How do you grip a helical surface crowded with charges of both signs? This site on Peptidase M23 from Flavobacterium mixes lysine, arginine, aspartate and glutamate with a few hydrophobic side chains, and a binder must compensate for the water it strips from each charged group. Our candidate is a nanobody. Every structure and binding outcome here is computed, and none is measured.

The target sequence: MNKSILILAIVAFTTFTSCRSAAQKETAAKNNFVDAKQDLQDTKIDNANQWIKFRAESQAKIADNEKRIAELKVRMNEPGKTFDGLYRTRIEKLESKNAELKSRLRNYDGNQTQWKTFKSDFNRDMNEIGNNIKDLFR

The starting nanobody: EVQLVESGGGLVQAGGSLRLSCAASGSNVRLRYKRWYRQAPGKQRELVASIYSGGSTAYVDSVKGRFTISRDNAENTLYLQMNSLKPEDTAVYYCWDQPGFLSDDEYWGQGTQVTVSS

Predicted structure:
């Protein structure tokens, strides 16, 4: 509908009403473009604000995971406790995965358009860490 | 058992491009943690790129903007597109796979040589 055909049709009309109608449609198209540009800019700002909050929350969760992993290491050395050989290996792997999350936060560019995919993958792995830590405390 | 076979390495002039492939065979039900590593002569092996379960990627700073990791889950194949190659990229490149989040099994390919001449 906003095609060159419409402009050509307006040129075929020689009346002031026809010229005025073309100017009104052109002004409306320019306003729609400005609105779309502003919506894109608002989305970038919202993603940046979400990133700042997400980073802070994720850093706190990573630090909490570090504390819980340290507690598991203390439990592993308690007198009278017997753990299978996989228990230590699982703790060490969780520590490595948690350190990788820290690196992923550090290396992520907060203004990227890939924010939703980054957040989804990050949260999935954070949830896996939390669930496995919980299982080891049982 | 999973076997990883890299291909696509070779000799290329600086500024050139190569595409590495890593074909996985065997039981590879989950493609969660795929990575490319490289080892230059006399240096320790270093991580180059990672691709995560949902498709997000991460790169070491020295290759950002030049290298692209990708995968084809239907063909169980991992790729590394390497553009604007530099002599410093000369290394043996390895693919790496870990099928599960805490899997004890990690699989390495045998490596493919990439040599970038001045």
């Amino acid at each position: 509908m906003n095609k060159s055909i419409l402009i050509l049709a307006i040129v075929a009309f020689t009346t002031f009403t026809s010229c005025r109608s073309a100017a009104q449609k052109e002004t409306a198209a320019k306003n729609n473009f400005v609105d779309a540009k502003q919506d894109l800019q608002d989305t970038k700002i919202d993603n940046a604000n979400q990133w700042i909050k997400f980073r802070a929350e994720s850093q706190a969760k990573i630090a909490d995971n570090e504390k819980r992993i340290a507690e598991l290491k203390v439990r592993m050395n308690e007198p009278g406790k017997t753990f299978d050989g996989l228990y230590r290996t699982r703790i060490e792997k969780l520590e490595s995965k948690n350190a990788e999350l820290k690196s992923r936060l550090r290396n992520y560019d907060g203004n990227q358009t890939q924010w939703k995919t980054f957040k989804s993958d990050f949260n999935r792995d954070m949830n896996e860490i939390g669930n496995n830590i919980k299982d080891l405390f049982r | 058992e999973v076997q990883l076979v890299e291909s696509g390495g070779g000799l290329v002039q600086a500024g050139g491009s190569l595409r590495l492939s890593c074909a996985a065979s065997g039981s590879n039900v989950r493609l969660r943690y795929k990575r490319w590593y490289r080892q230059a002569p006399g240096k320790q092996r270093e991580l180059v790129a990672s691709i995560y379960s949902g498709g997000s990627t991460a790169y070491v700073d020295s290759v950002k903007g030049r290298f692209t990791i990708s995968r084809d889950n239907a063909e169980n194949t991992l790729y590394l597109q390497m553009n604007s190659l530099k002599p410093e990229d000369t290394a043996v490149y390895y693919c790496w796979d870990q099928p599960g989040f805490l899997s004890d099994d990690e699989y390495w390919g045998q490596g493919t040589q990439v040599t970038v001449s001045s």

Numbering is sequential along each chain, with no antibody scheme. Each design is made from, and compared with, the best design so far.

Gain, loss or no change from K34R, at a CDR1 lysine with no steady hold on the target? A predicted gain. Arginine keeps the positive charge and makes no lasting contact either, so the interface does not explain the improvement. Arg34 is carried forward.

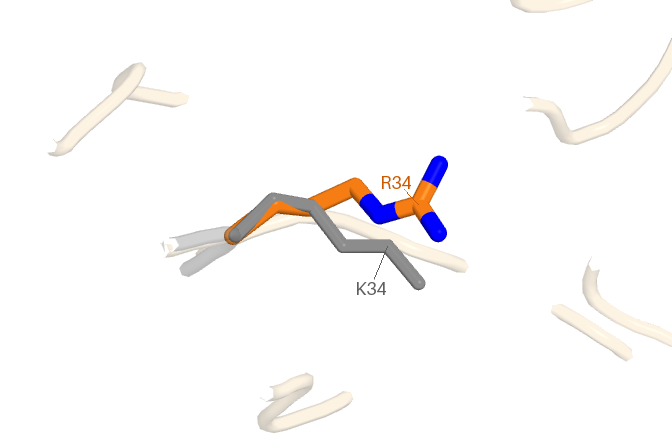
K34R, with the old side chain gray and the new one orange; target residues, blue in close-ups, are too distant to appear here. These views use one predicted model apiece and draw its polar contacts as dashes; some don't hold up in repeat predictions, and the text doesn't count them.

What is the expected effect of G54Q, where the CDR2 backbone hydrogen-bonds to target Asp121? Predicted binding falls sharply. Glutamine keeps that bond and packs against Asp121, but binder Gly55 loses its own bond there, and binder Arg35 loses its salt bridge to target Glu100. The loop may need glycine's flexibility, and Gly54 stays.

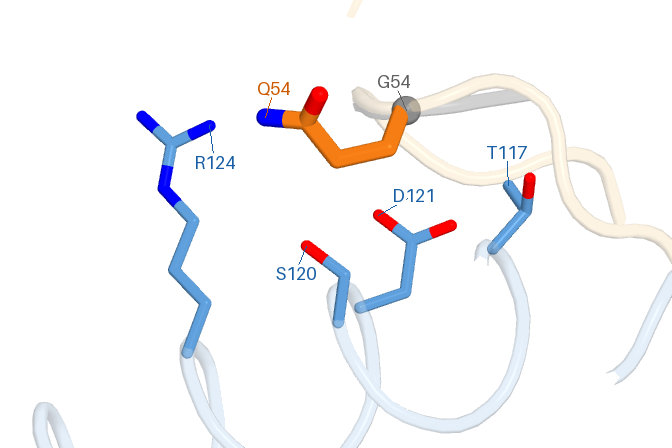
G54Q beside target Thr117, Ser120, Asp121 and Arg124.

Tyr52 in CDR2 hydrogen-bonds to target Glu100 and lies against Glu100, Arg104 and Asp121. Does Y52F make a better binder? No, it is predicted to be about the same. Phenylalanine preserves the packing, while the hydrogen bond and binder Arg35's salt bridge disappear. The hydroxyl looks dispensable, though tyrosine is retained.

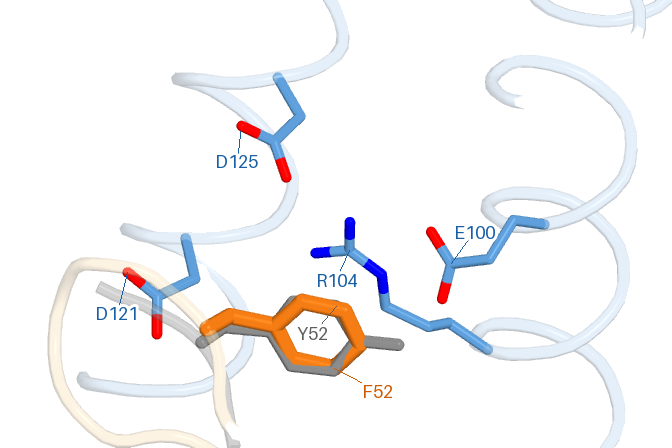
Y52F among target Glu100, Arg104, Asp121 and Asp125.

Arg32 in CDR1 sits near a like charge, target Arg124. Phe101 in CDR3 contacts target Lys97, Asp125, Glu128 and Ile129, with a backbone hydrogen bond to Lys97. Gain, loss or no change from R32Y with F101R? A large predicted loss, with no reliable pose. Trading a packed ring for a charge may be costly, but either replacement could be responsible.

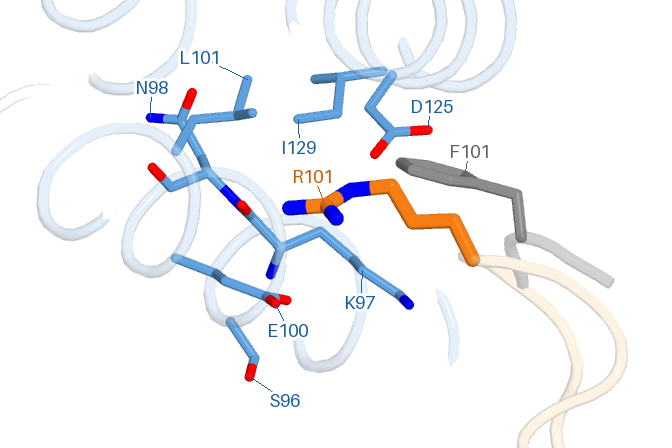
F101R laid onto the earlier pose, near target Lys97, Glu100, Leu101 and Asp125.

What should we expect from Y52S, which removes the binder's ring from target Glu100, Arg104 and Asp121? Much weaker predicted binding, and no convincing placement of the nanobody. Since phenylalanine is tolerated here, the ring's broad packing surface is probably what serine lacks.

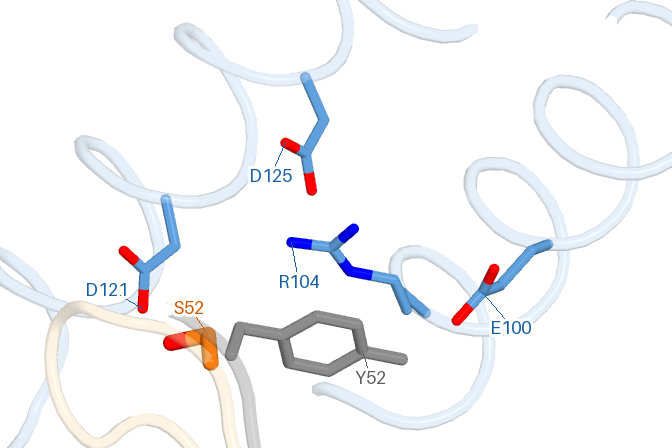
Y52S laid onto the earlier pose, with target Glu100, Arg104, Asp121 and Asp125.

Ser56 in CDR2 touches target Thr117 and hydrogen-bonds to Asp121 through both backbone and side chain, while binder Phe101 lies against target Lys97 and Asp125. Do S56K and F101Y make a better binder? No, a far worse one by prediction, with no dependable pose. Lysine may be too long, or the added hydroxyl awkward to bury, but the two effects cannot be separated.

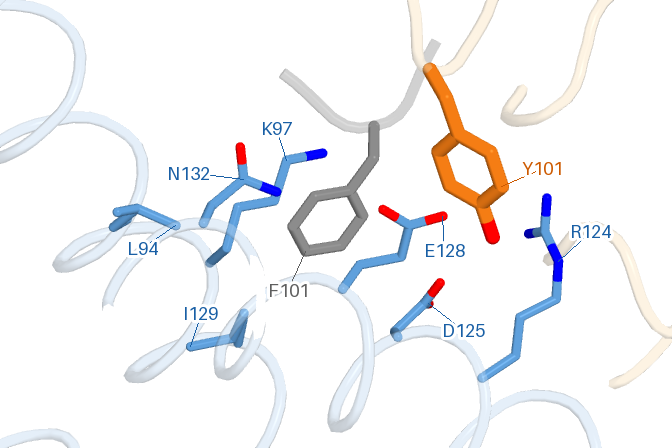
F101Y laid onto the earlier pose, near target Lys97, Asp125, Glu128 and Ile129.

Tyr33 in CDR1 rests against target Asp125 and hydrogen-bonds to it, and Gln98 in CDR3 hydrogen-bonds to target Lys97. Gain, loss or no change from Y33F with Q98Y? A large computed loss, leaving the binding geometry uncertain. Both original hydrogen-bonding groups are gone, and either might matter.

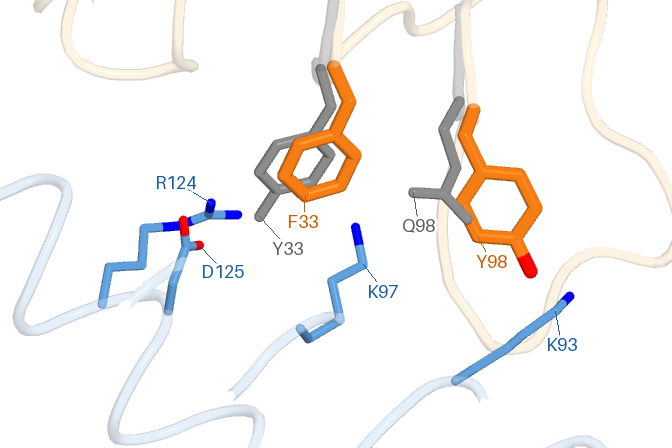
Q98Y and Y33F laid onto the earlier pose, with target Lys93, Lys97, Arg124 and Asp125.

Tyr59 in CDR2 grazes target Asn107, and Asp104 in CDR3 forms a salt bridge with target Lys93. What is the expected effect of Y59L with D104T? Essentially none on predicted binding. Leucine makes no steady contact, threonine rests against Lys93, and binder Ser103 loses its backbone bond to that lysine. The salt bridge seems to add little, and neither replacement is kept.

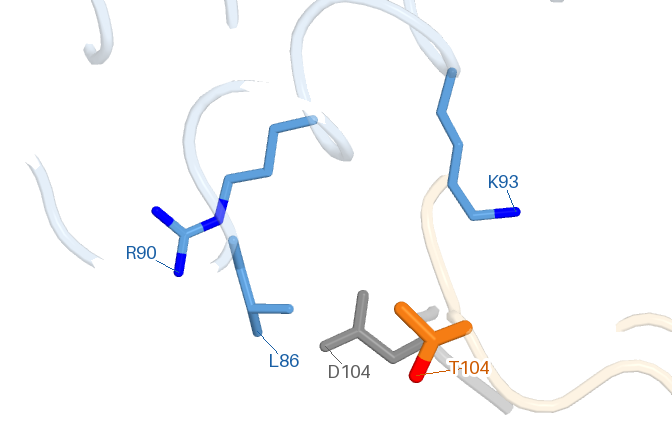
D104T beside target Leu86, Arg90 and Lys93.

In CDR2, Ser53 brushes target Asp121 and Arg124, while Ala58 has no steady partner. Do S53P and A58E make a better binder? Yes, the prediction improves, and both join Arg34 in the best design so far. Proline only grazes Asp121, and glutamate hydrogen-bonds to target Asn107. Binder Phe101 trades target Glu128 for Leu101, binder Leu102 gains contacts with target Lys93 and Lys97, and binder Tyr52 lets go of target Glu100. A stiffer loop, the new bond or this repacking could account for the gain.

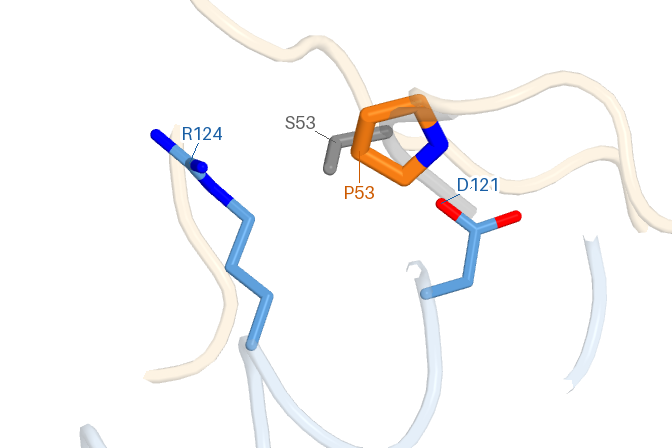
S53P beside target Asp121 and Arg124.

Binder Phe101 now lies against target Lys97, Leu101 and Asp125. Gain, loss or no change from F101S? A large predicted loss, with no trustworthy pose. This replacement isolates the position, and suggests that the interface depends on a ring covering the target's leucine and the hydrocarbon stem of its lysine.

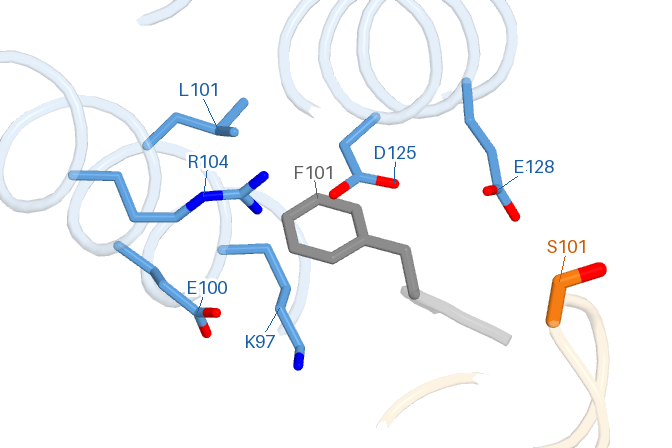
F101S laid onto the earlier pose, near target Lys97, Leu101, Asp125 and Glu128.

Binder Ser56 touches target Thr117 and Phe118 and hydrogen-bonds to Asp121. How is S56T expected to affect binding? Hardly at all, so serine stays. Threonine keeps the Asp121 bonds and adds others to the target backbone at Thr117 and Phe118. A small side chain with a hydroxyl appears sufficient either way.

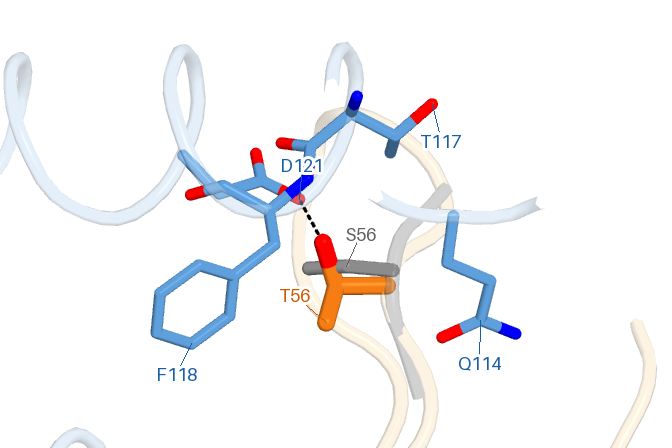
S56T among target Gln114, Thr117, Phe118 and Asp121.

Does L31F, at a CDR1 leucine with no steady target contact, make a better binder? No, it is predicted to be worse. Phenylalanine finds no partner either, but contacts shift elsewhere: binder Tyr52 regains its bond to target Glu100, while binder Phe101 loses target Leu101 and binder Leu102 loses its bond to target Lys93. The extra bulk may act indirectly, through loop shape.

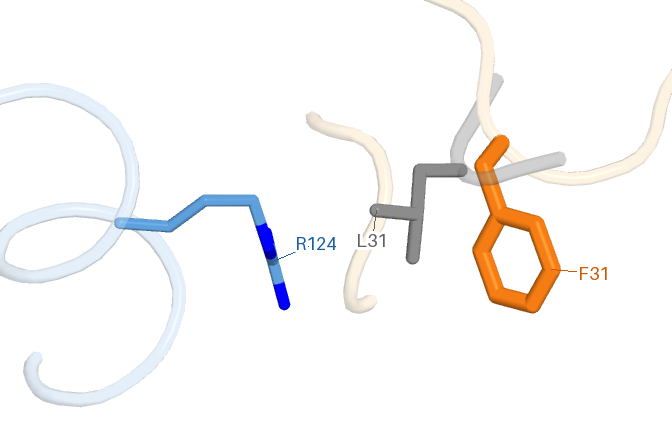
L31F with target Arg124.

Binder Tyr33 hydrogen-bonds to target Asp125, and binder Phe101 covers target Lys97, Leu101 and Asp125. Gain, loss or no change from Y33A with F101W? A large modelled loss, and the nanobody cannot be placed with confidence. Alanine may leave a gap, tryptophan may crowd its neighbours, or both.

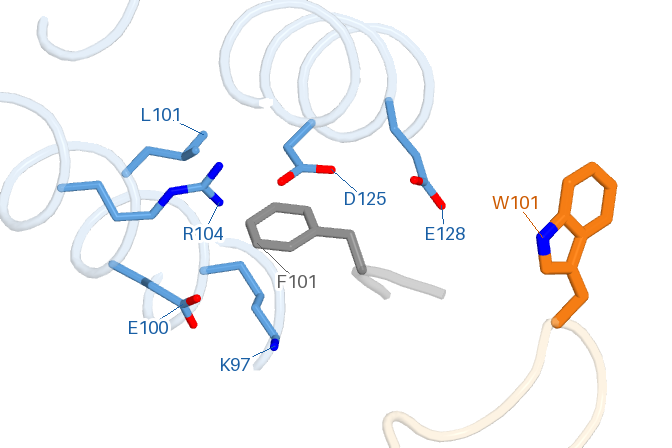
F101W laid onto the earlier pose, near target Lys97, Leu101, Arg104 and Asp125.

Binder Gln98 now only brushes target Lys97. What is the expected effect of Q98D? Binding is expected to weaken greatly. Aspartate does form a salt bridge with Lys97, but the pose shifts. Binder Phe101 moves from target Leu101 to Glu128 and Ile129, and binder Leu102 loses its bond to target Lys93 and its packing against Lys97. The charge pair apparently fails to repay the rearrangement.

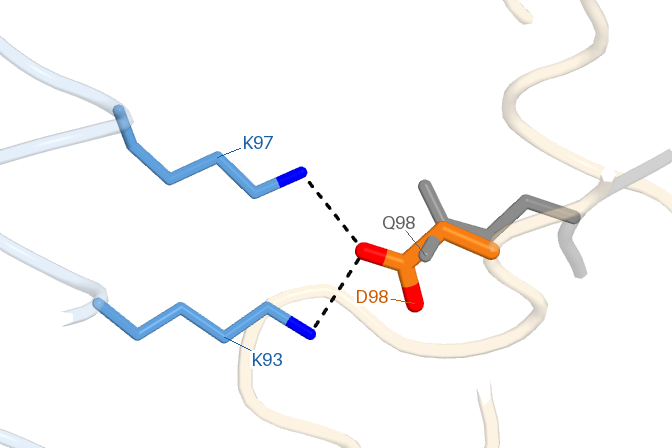
Q98D beside target Lys93 and Lys97.

Does E58L, replacing the binder glutamate that hydrogen-bonds to target Asn107, make a better binder? No, the prediction is about level, and glutamate stays. Leucine leans on target Arg104 and Asn107, binder Lys64 bonds to the Asn107 backbone, and binder Gly55 loses its bond to target Asp121. The new contacts may simply offset the lost ones.

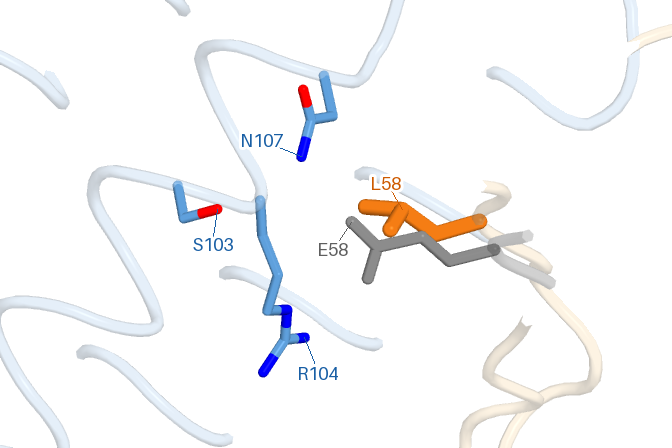
E58L beside target Ser103, Arg104 and Asn107.

Binder Leu31 has no steady partner, while binder Tyr52 rests on target Arg104 and Asp121. Gain, loss or no change from L31Y with Y52N? A large predicted loss. The new tyrosine grazes target Arg124, and asparagine hydrogen-bonds to Arg104 and touches Asp121. Binder Arg35 loses its salt bridge, and the CDR3 contacts rearrange. Adding a ring at 31 and removing one at 52 each fare poorly alone, so both may contribute.

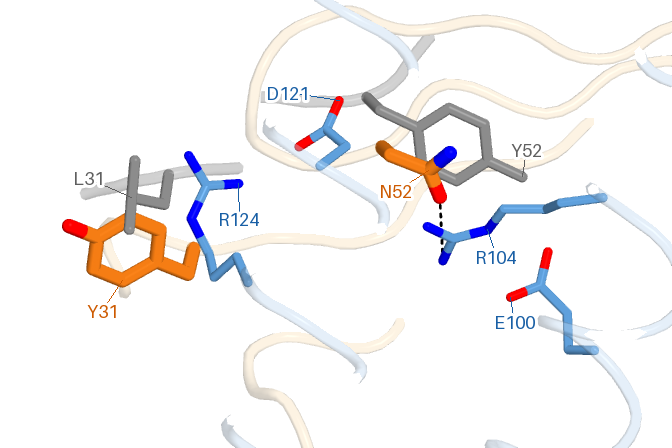
Y52N and L31Y with target Glu100, Arg104, Asp121 and Arg124.

What should we expect from Y33F with F101W, which alter the binder's hydrogen-bond donor to target Asp125 and its ring against target Lys97 and Leu101? Far weaker predicted binding, without a reliable pose. Keeping both positions aromatic is apparently not enough, though the missing hydroxyl and the larger ring remain equally suspect.

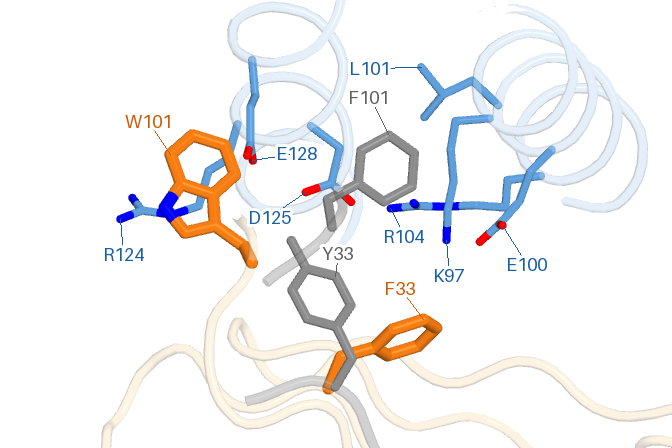
F101W and Y33F laid onto the earlier pose, near target Lys97, Leu101, Arg124 and Asp125.

Does L31A, trimming the CDR1 leucine that makes no lasting target contact, make a better binder? No, it is predicted to be much the same, and leucine stays. Alanine also lacks a partner, though binder Tyr33 gains a hydrogen bond to target Arg124. This position seems to tolerate shrinking better than growing.

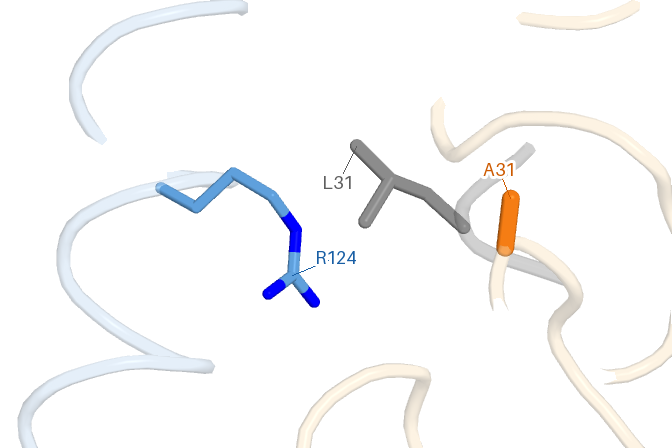
L31A with target Arg124.

The best design overall carries K34R, S53P and A58E. It is predicted to bind far better than the starting nanobody, with a confidently modelled interface.

Its sequence: EVQLVESGGGLVQAGGSLRLSCAASGSNVRLRYRRWYRQAPGKQRELVASIYPGGSTEYVDSVKGRFTISRDNAENTLYLQMNSLKPEDTAVYYCWDQPGFLSDDEYWGQGTQVTVSS

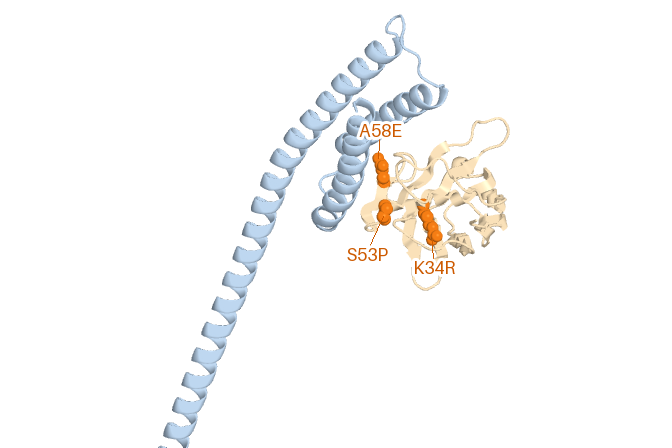
The final complex, with the target pale blue, the binder pale orange and the side chains of K34R, S53P and A58E as orange spheres.

So what does this target want? The predictions favor aromatic rings laid across its charged helices: phenylalanine at binder position 101, against target Lys97, Leu101 and Asp125, and tyrosine or phenylalanine at binder position 52, against target Arg104 and Asp121. They also favor a compact CDR2 that hydrogen-bonds to target Asp121, with glycine at 54 and serine or threonine at 56. Binder Tyr33 on target Asp125 is prudent to keep, although it is never changed alone, and binder Leu102 adds packing around target Leu94 and Lys97.

Around that core, the predictions prefer the binder's Arg34 and the pairing of Pro53 with Glu58, where leucine at 58 serves about as well. They disfavor small polar side chains in place of the rings at 52 and 101, aromatic bulk at 31, glutamine at 54, and aspartate at 98, even though it gains a salt bridge.